The target is a DUF1653 domain-containing protein from Faecalibaculum rodentium, or possibly one domain of it: MSCIGFDTLHIGGQYRHFKGDVYTVIGAANDVDDMNSPLVVYMDASGILWARRLSDFMSEVDREKYPDADQDTRFKYIGERVEAV

The starting design is a 67-residue minibinder: GPAPPYATEAQWRRYRAAFERAEAAGHIRNMSYERRREGDYIVEIVRFTAPSEDGRVSVEFINLRRA

Predicted starting complex, target first:
Amino acid sequence: MSCIGFDTLHIGGQYRHFKGDVYTVIGAANDVDDMNSPLVVYMDASGILWARRLSDFMSEVDREKYPDADQDTRFKYIGERVEAV
Amino acid sequence: GPAPPYATEAQWRRYRAAFERAEAAGHIRNMSYERRREGDYIVEIVRFTAPSEDGRVSVEFINLRRA
């Protein structure tokens, strides 16, 4: 099931987390222990790979906890890969 | 859950290179690779564990490409 709205996961794209760090999305993947809940695999600037539920990756910032966040989504697409970061 | 769509051969090479570097650096663990043919397609599967916000998850990354 795709997300509601116009959000699309940009494979190879750069995403800024609302706390400031930038990540590159490697792709979608399965969670071996929950095949109905796909994951996003992404990489930070240090080369560490992370995985997170696709629904969570595409979700909005919790404004009750973070009322001053500068973006509405937890991860915001900011363009294609940036080599200098 | 839904399987990802197939990547081009070039994309798959980049994914595999990233996974291999991550394992060599210790960022992901227990990596295994499987390749098999299903009809006119090559199925490639990389499995590993990775850090997540809530601990570690067991990941299965699948690619389909034409043989």
């Amino acid at each position: 099931m795709s997300c509601i709205g116009f959000d699309t996961l940009h494979i190879g794209g750069q995403y800024r987390h609302f706390k400031g760090d930038v990540y590159t999305v490697i792709g979608a993947a399965n969670d071996v222990d929950d095949m109905n809940s796909p994951l996003v695999v992404y990489m930070d600037a240090s080369g560490i790979l992370w995985a997170r539920r696709l629904s969570d990756f595409m979700s909005e910032v919790d404004r009750e906890k973070y009322p001053d966040a500068d973006q509405d989504t937890r991860f915001k697409y900011i363009g294609e890969r940036v080599e200098a970061v | 859950g839904p399987a990802p769509p197939y990547a081009t051969e070039a994309q798959w090479r980049r994914y595999r290179a990233a996974f291999e570097r991550a394992e060599a650096a210790g960022h992901i663990r227990n990596m295994s690779y499987e390749r098999r043919r299903e009809g006119d397609y090559i199925v490639e599967i990389v499995r590993f564990t990775a850090p997540s916000e809530d601990g570690r998850v067991s990941v299965e990354f699948i690619n389909l490409r034409r043989a």

The site is a largely hydrophobic stretch of the target's strands, including I26 to N30, L39, V41 and I48 to R52. The binder's first helix lies over target I26 and L49. Its third strand forms backbone hydrogen bonds with target N30 and V32, and its second strand does so with target A51.

All structures here are predictions, and every effect on binding is computed from them rather than measured. Each mutant is built on and compared with the best design so far, called the template.

## Mutant 1: Y6F and A18I

Together, Y6F and A18I are predicted to stabilize the complex. In the binder's first helix, A18 only grazes target L49, whereas the longer, branched isoleucine rests against it. Binder F61 also picks up target V41. Position 6, in the binder's N-terminal loop, has no consistent target contact as either tyrosine or phenylalanine. Better hydrophobic packing is a plausible explanation, but the mutations cannot be credited separately. Both enter the template.

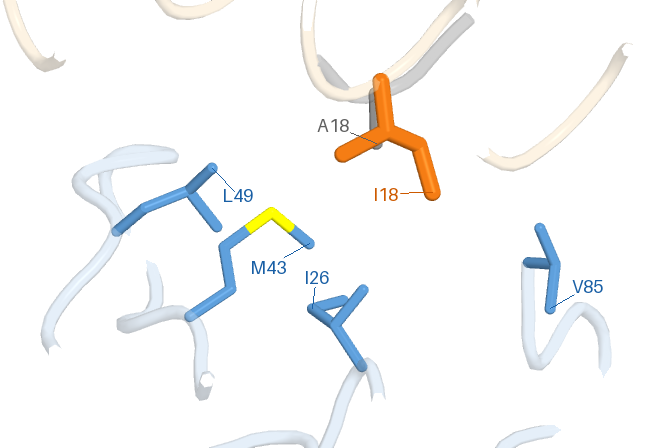
A18I near target I26, M43, L49 and V85, with the old side chain gray, the new one orange and target residues blue. These views use one predicted model apiece and draw its polar contacts as dashes; only those that persist from model to model count as bonds in the text.

## Mutant 2: I18A and H27R

With I18A and H27R, the modelled interaction gets much weaker. Alanine still reaches target L49, and arginine lies against target I48 as the loop histidine did, but the binder shifts as a whole. Its I28 leaves target L49, its P51 leaves target W50, and its F19 trades target I26 for V41. A long, charged side chain may sit poorly beside I48, though either mutation could cause the shift. The template stays.

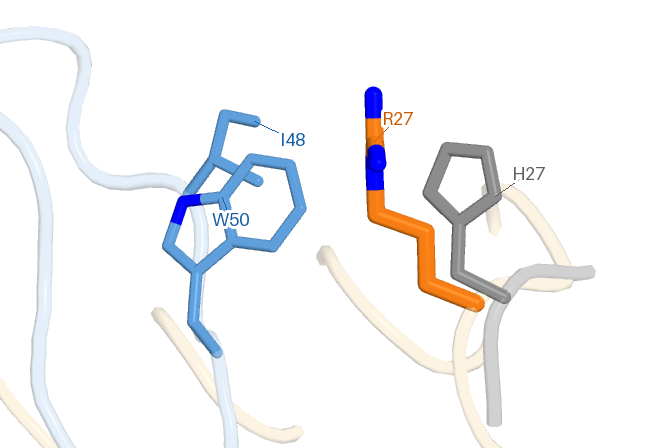
H27R beside target I48 and W50, with the old binder laid onto the new pose.

## Mutant 3: E60P

E60P is predicted to be severely deleterious. E60, in the binder's third strand, pairs backbone to backbone with target N30 and also hydrogen-bonds to it through its side chain. With proline, the binder can no longer be placed reliably. Proline has neither a backbone NH nor a polar side chain and fits strands badly, so it probably disrupts this pairing. E60 is retained.

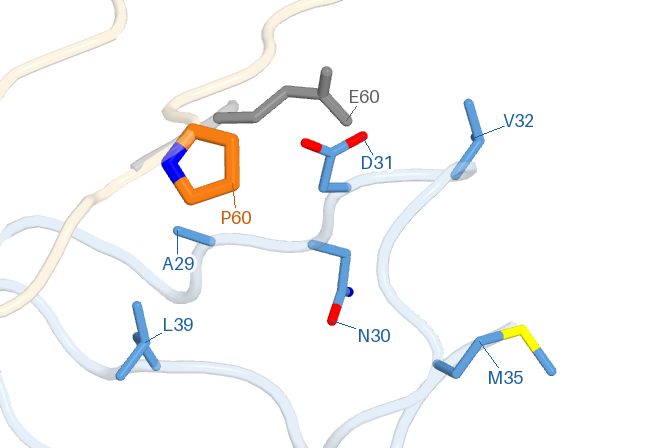
E60P with target A29, N30, D31, V32, M35 and L39.

## Mutant 4: V57N

V57N is expected to reduce affinity sharply. Valine, also in the third strand, leans on target L39. Asparagine keeps that contact and adds target A51, so lost contacts do not explain the result. More likely, a polar amide gives up water without finding a hydrogen-bond partner among these nonpolar side chains. Asparagine also favors strands less than valine does. The mutation is dropped.

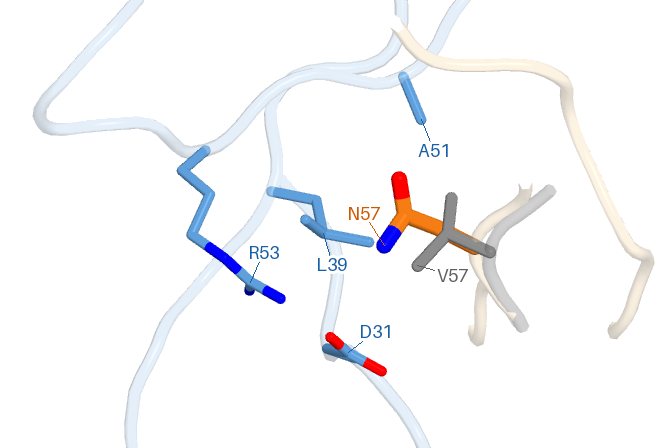
V57N among target D31, L39, A51 and R53.

## Mutant 5: H27Q and E53F

The combination of H27Q and E53F is predicted to be harmful. Glutamine stays against target I48. Binder E53, in the loop after the second strand, forms a salt bridge with target R52 while lying near the like-charged D56; phenylalanine engages neither. Binder P51 also loses its backbone hydrogen bond to target A51, and binder I28 comes off target L49. This loosening may explain the result, but it cannot be assigned to one mutation. Neither is kept.

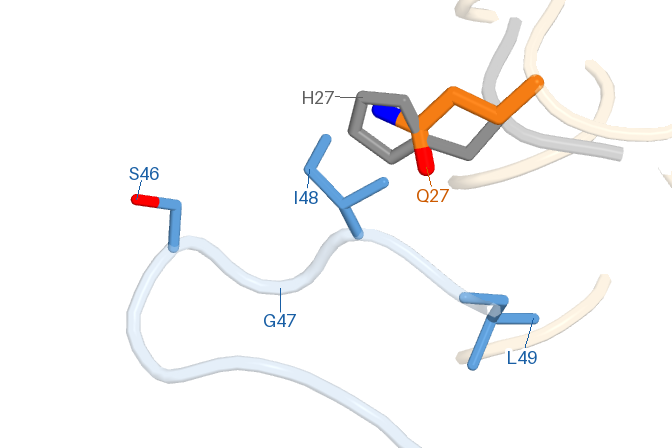
H27Q next to target S46, G47, I48 and L49.

## Mutant 6: A50L and E53P

A50L with E53P is expected to enhance affinity. In the binder's second strand, A50 hardly reaches target A51, while leucine spreads across target V41, L49, W50 and A51. P53 rests against target R52, giving up the salt bridge but also removing the negative charge near D56. Binder I18 now meets target I26.

The salt bridge is evidently dispensable in this setting. Fuller packing, less repulsion or a stiffer loop could each contribute, and both mutations join the template.

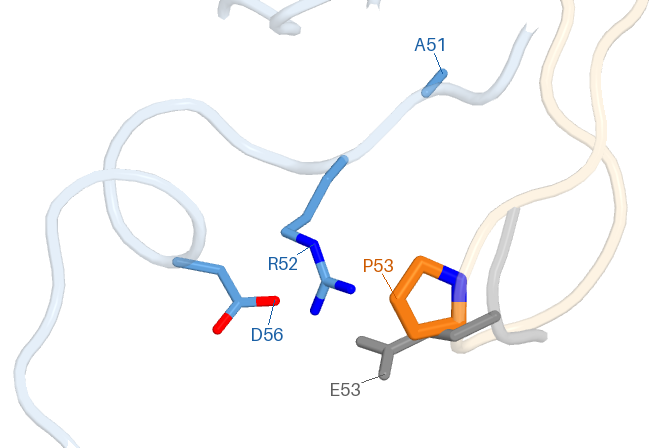
E53P with target A51, R52 and D56.

## Mutant 7: Y15A

Y15A is predicted to be beneficial. The tyrosine in the binder's first helix lies on target I26, which alanine only brushes, and binder V59 loses target L39. In exchange, binder A3 settles against target F6, A28 and A29. Removing the ring seems to make room for the binder's N-terminal loop, so a side chain can make a reasonable contact and still obstruct a better arrangement. This mutant becomes the template.

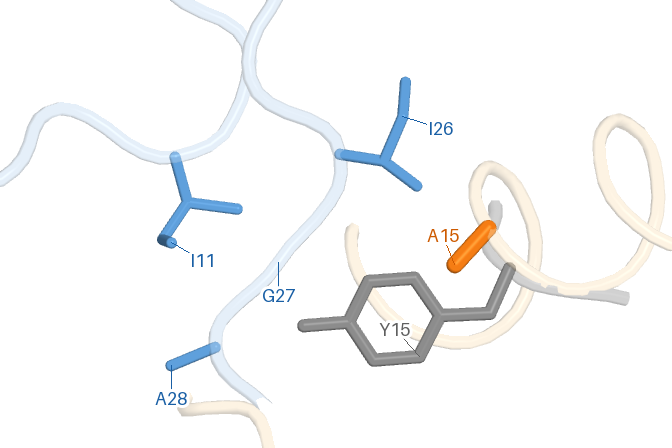
Y15A near target I11, I26, G27 and A28.

## Mutant 8: P4I

P4I is predicted to be neutral. Proline, in the binder's N-terminal loop, touches target F6; isoleucine turns to target L9 and A28 instead, and binder A3 also loses target F6. One set of hydrophobic contacts appears to replace another of similar worth. The template keeps its proline.

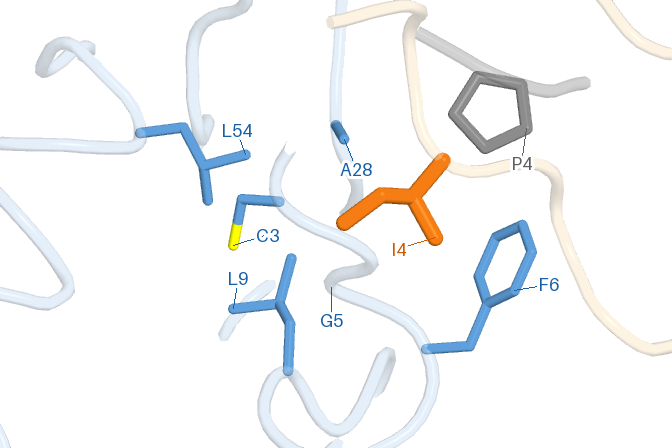
P4I among target C3, G5, F6, L9, A28 and L54.

## Mutant 9: P4I and Q11E

Combining P4I with Q11E leaves the modelled interaction about as strong as the template's. Isoleucine again exchanges target F6 for L9 and A28. In the first helix, binder Q11 rests on target I11, whereas glutamate has no lasting partner. Since P4I alone is also neutral, the glutamine contact probably contributes little. Neither mutation is adopted.

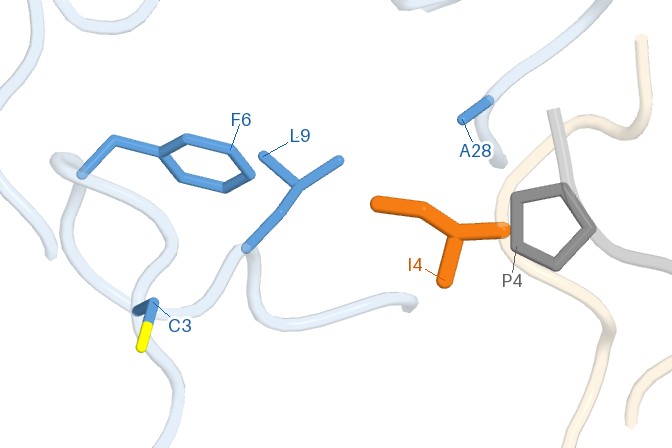
P4I with target C3, F6, L9 and A28.

## Mutant 10: F61W

F61W is predicted to destabilize the complex greatly. From the binder's third strand, phenylalanine covers target G27, A28, A29 and V41. Tryptophan covers these and I26 too, but binder A3 and P4 lose target F6, and binder F6 loses target G27. The larger ring apparently crowds the N-terminal loop out of position, at a cost the added contact cannot repay. F61 stays.

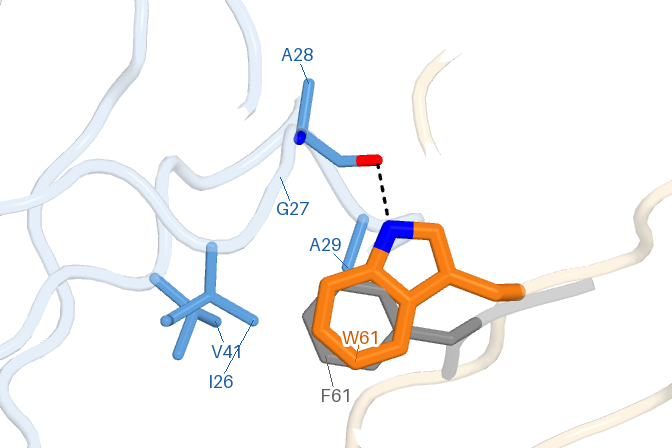
F61W over target I26, G27, A28, A29 and V41.

## Mutant 11: I18Y and S58W

I18Y together with S58W is predicted to be very harmful. In the template, binder I18 sits on target I26, and binder S58 lies against target V32 and shares a backbone hydrogen bond with it. The mutant yields no trustworthy binding arrangement, so there are no new contacts to interpret. Either aromatic ring might be too bulky for its place. Both are discarded.

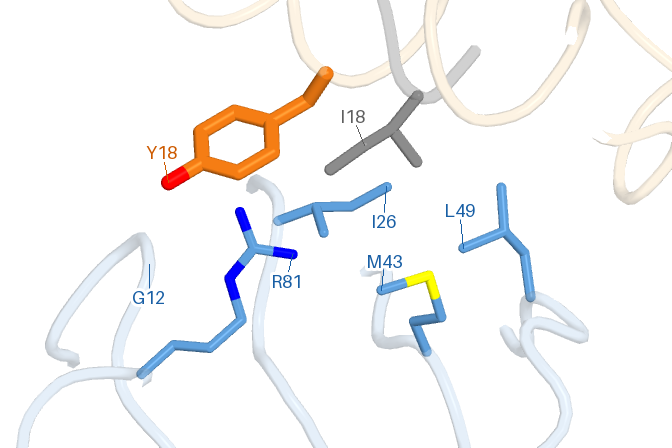
I18Y near target G12, I26, M43, L49 and R81.

## Mutant 12: I28L

I28L is predicted to be harmless, with no gain either. Both isomers reach target L49 from the loop after the binder's first helix. Binder F6 adds target I26 and binder V59 regains target L39, without changing the outcome. Hydrophobic character seems to matter more here than the position of the branch. The template is unchanged.

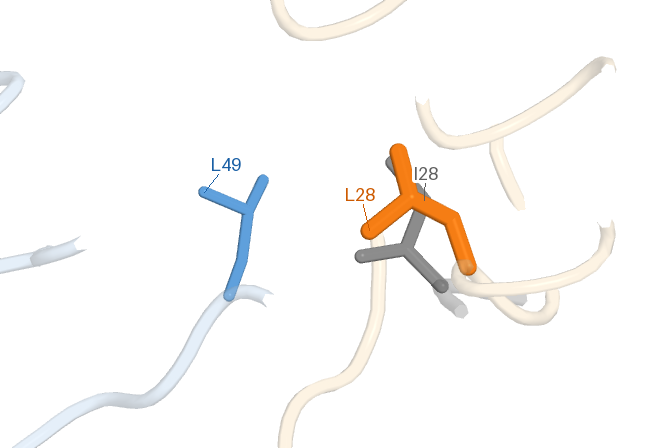
I28L beside target L49.

## Mutant 13: L50M

Affinity is expected to hold steady with L50M. Methionine spans the same target V41, L49, W50 and A51 as leucine, as suits a nonpolar side chain of similar size. Elsewhere, binder I18, I28 and P51 lose target I26, L49 and W50 respectively, at no apparent cost. Leucine remains.

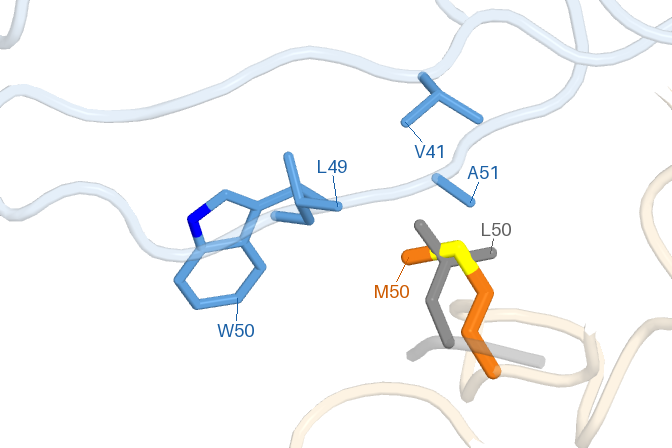
L50M against target V41, L49, W50 and A51.

## Mutant 14: P4I and I62V

P4I and I62V are jointly predicted to be neutral. Binder I4 contacts target A28 in place of F6, while binder A3 loses both. Position 62, in the third strand, only skims target N30 as either isoleucine or valine, which probably explains why removing a methyl group matters so little. Neither is carried forward.

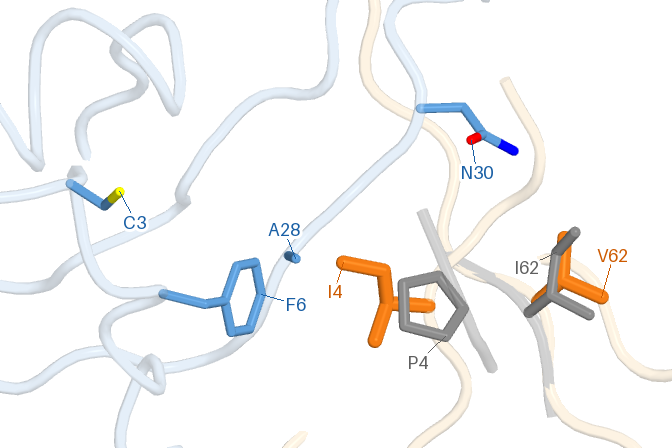
P4I and I62V with target C3, F6, A28 and N30.

## Mutant 15: A3H and A15W

The modelled interaction gets weaker with A3H and A15W. Binder A3 nestles against target F6, A28 and A29, and its backbone hydrogen-bonds to N30; histidine keeps none of this. W15 gains target I11, I26 and G27, with a hydrogen bond to the I26 backbone, but binder P4, F6 and Q11 lose their partners. As with Y15, a large ring may compete with the N-terminal loop, although histidine could dislodge the loop itself. Both alanines are retained.

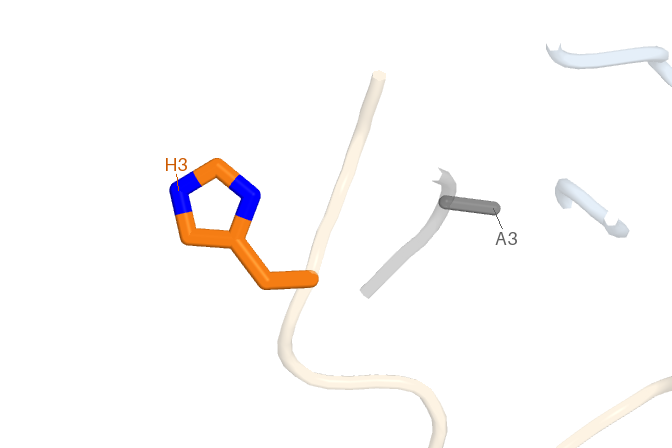
A3H with the old binder laid onto the new pose and no target residue close enough to draw.

## Mutant 16: I18A and L50A

Reverting I18A and L50A is predicted to leave stability essentially unchanged. Binder A18 makes only glancing contact with target I26, M43 and L49, and binder A50 with target L49 and A51. Binder P51 gains target L49, while binder S52 loses target A51.

The contacts do not explain why so much packing can go. The result hints that Y6F and E53P matter more than the mutations they arrived with, at least in this background. The template keeps I18 and L50.

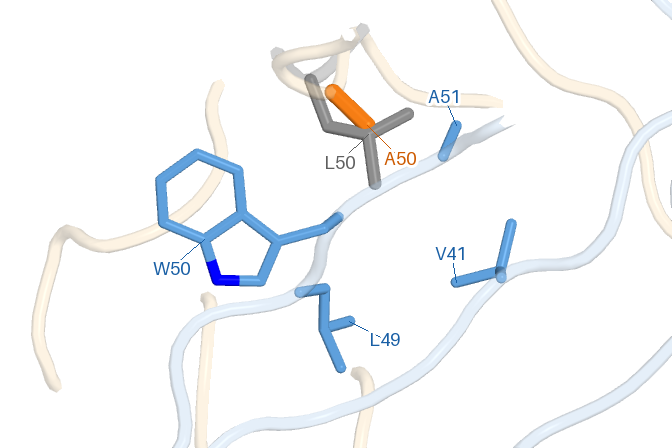
L50A facing target V41, L49, W50 and A51.

## Mutant 17: R14K

R14K is predicted to be neither helpful nor harmful. The arginine in the binder's first helix has no persistent target contact, whereas lysine forms a salt bridge with target E83. Such a peripheral ion pair probably competes with water and yields little. R14 stays.

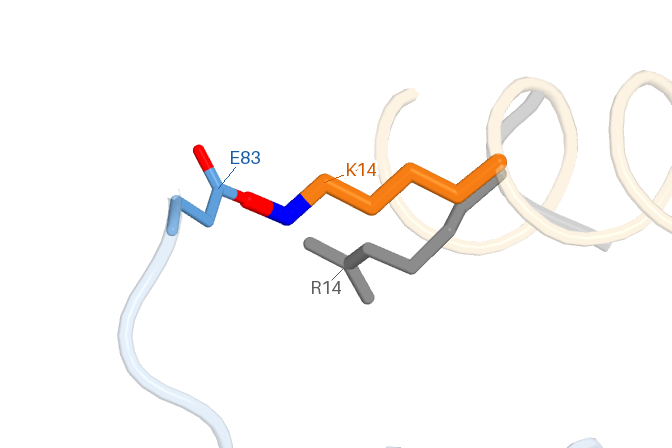
R14K with target E83.

## Mutant 18: F6Y and I18A

F6Y with I18A is expected to reduce affinity substantially. Binder A18 still meets target I26. Binder F6 lies on target G27, but tyrosine only brushes target A28 and N30, and binder A3 loses target F6, A28 and A29. Because I18A is tolerated alongside L50A, suspicion falls on the tyrosine hydroxyl, which may unseat the loop from this nonpolar surface. F6Y is not tested alone, so that remains an inference. Neither mutation is kept.

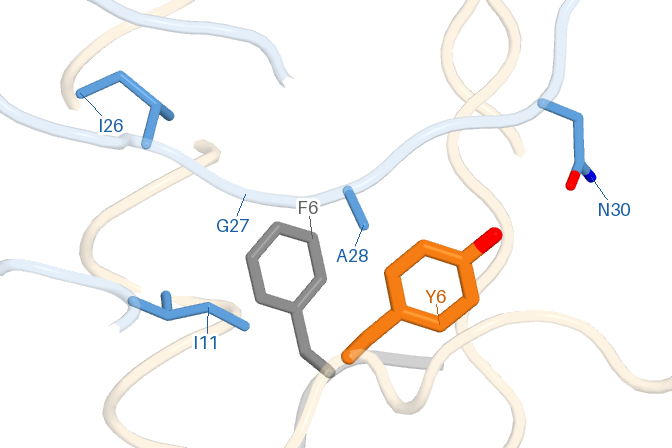
F6Y near target I11, I26, G27, A28 and N30.

## The final design

The best design is mutant 7, which carries Y6F, Y15A, A18I, A50L and E53P. Its interface is confidently modelled, and it is predicted to bind far better than the starting design.

Its sequence is: GPAPPFATEAQWRRARAIFERAEAAGHIRNMSYERRREGDYIVEIVRFTLPSPDGRVSVEFINLRRA

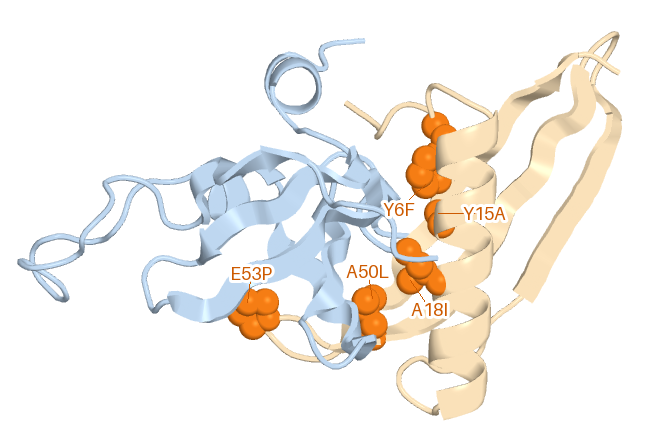
The final complex, with the target pale blue, the binder pale orange and side chains that differ from the start as orange spheres.

## What this target wants

The predictions favor a binder that pairs its backbone with the target's strands and covers the neighboring surface with well-fitted nonpolar side chains. Binder S58, E60 and P51 supply the backbone hydrogen bonds to target V32, N30 and A51. Valine suits binder position 57 against target L39, and phenylalanine suits position 61 over target G27 to A29 and V41.

They also favor room for the N-terminal loop, with alanine at binder positions 3 and 15 and probably phenylalanine at 6. Proline at binder position 53 appears to suit target R52. Binder F19, A22 and I28 cover target L49, and binder H27 is best left on target I48, since both mutants that replace it fare worse. There is more latitude at binder position 4 (proline or isoleucine), 28 (isoleucine or leucine) and 50 (leucine or methionine), and alanine is tolerated at 18 and 50 together.

The clearest changes to avoid in the binder are proline at 60, asparagine at 57 and tryptophan at 61. Large rings at 3, 15, 18 and 58 and tyrosine at 6 are suspect, though the evidence comes mostly from paired mutations. Extra contacts and peripheral salt bridges do not in themselves improve predicted binding, and added bulk is disfavored where it displaces the N-terminal loop.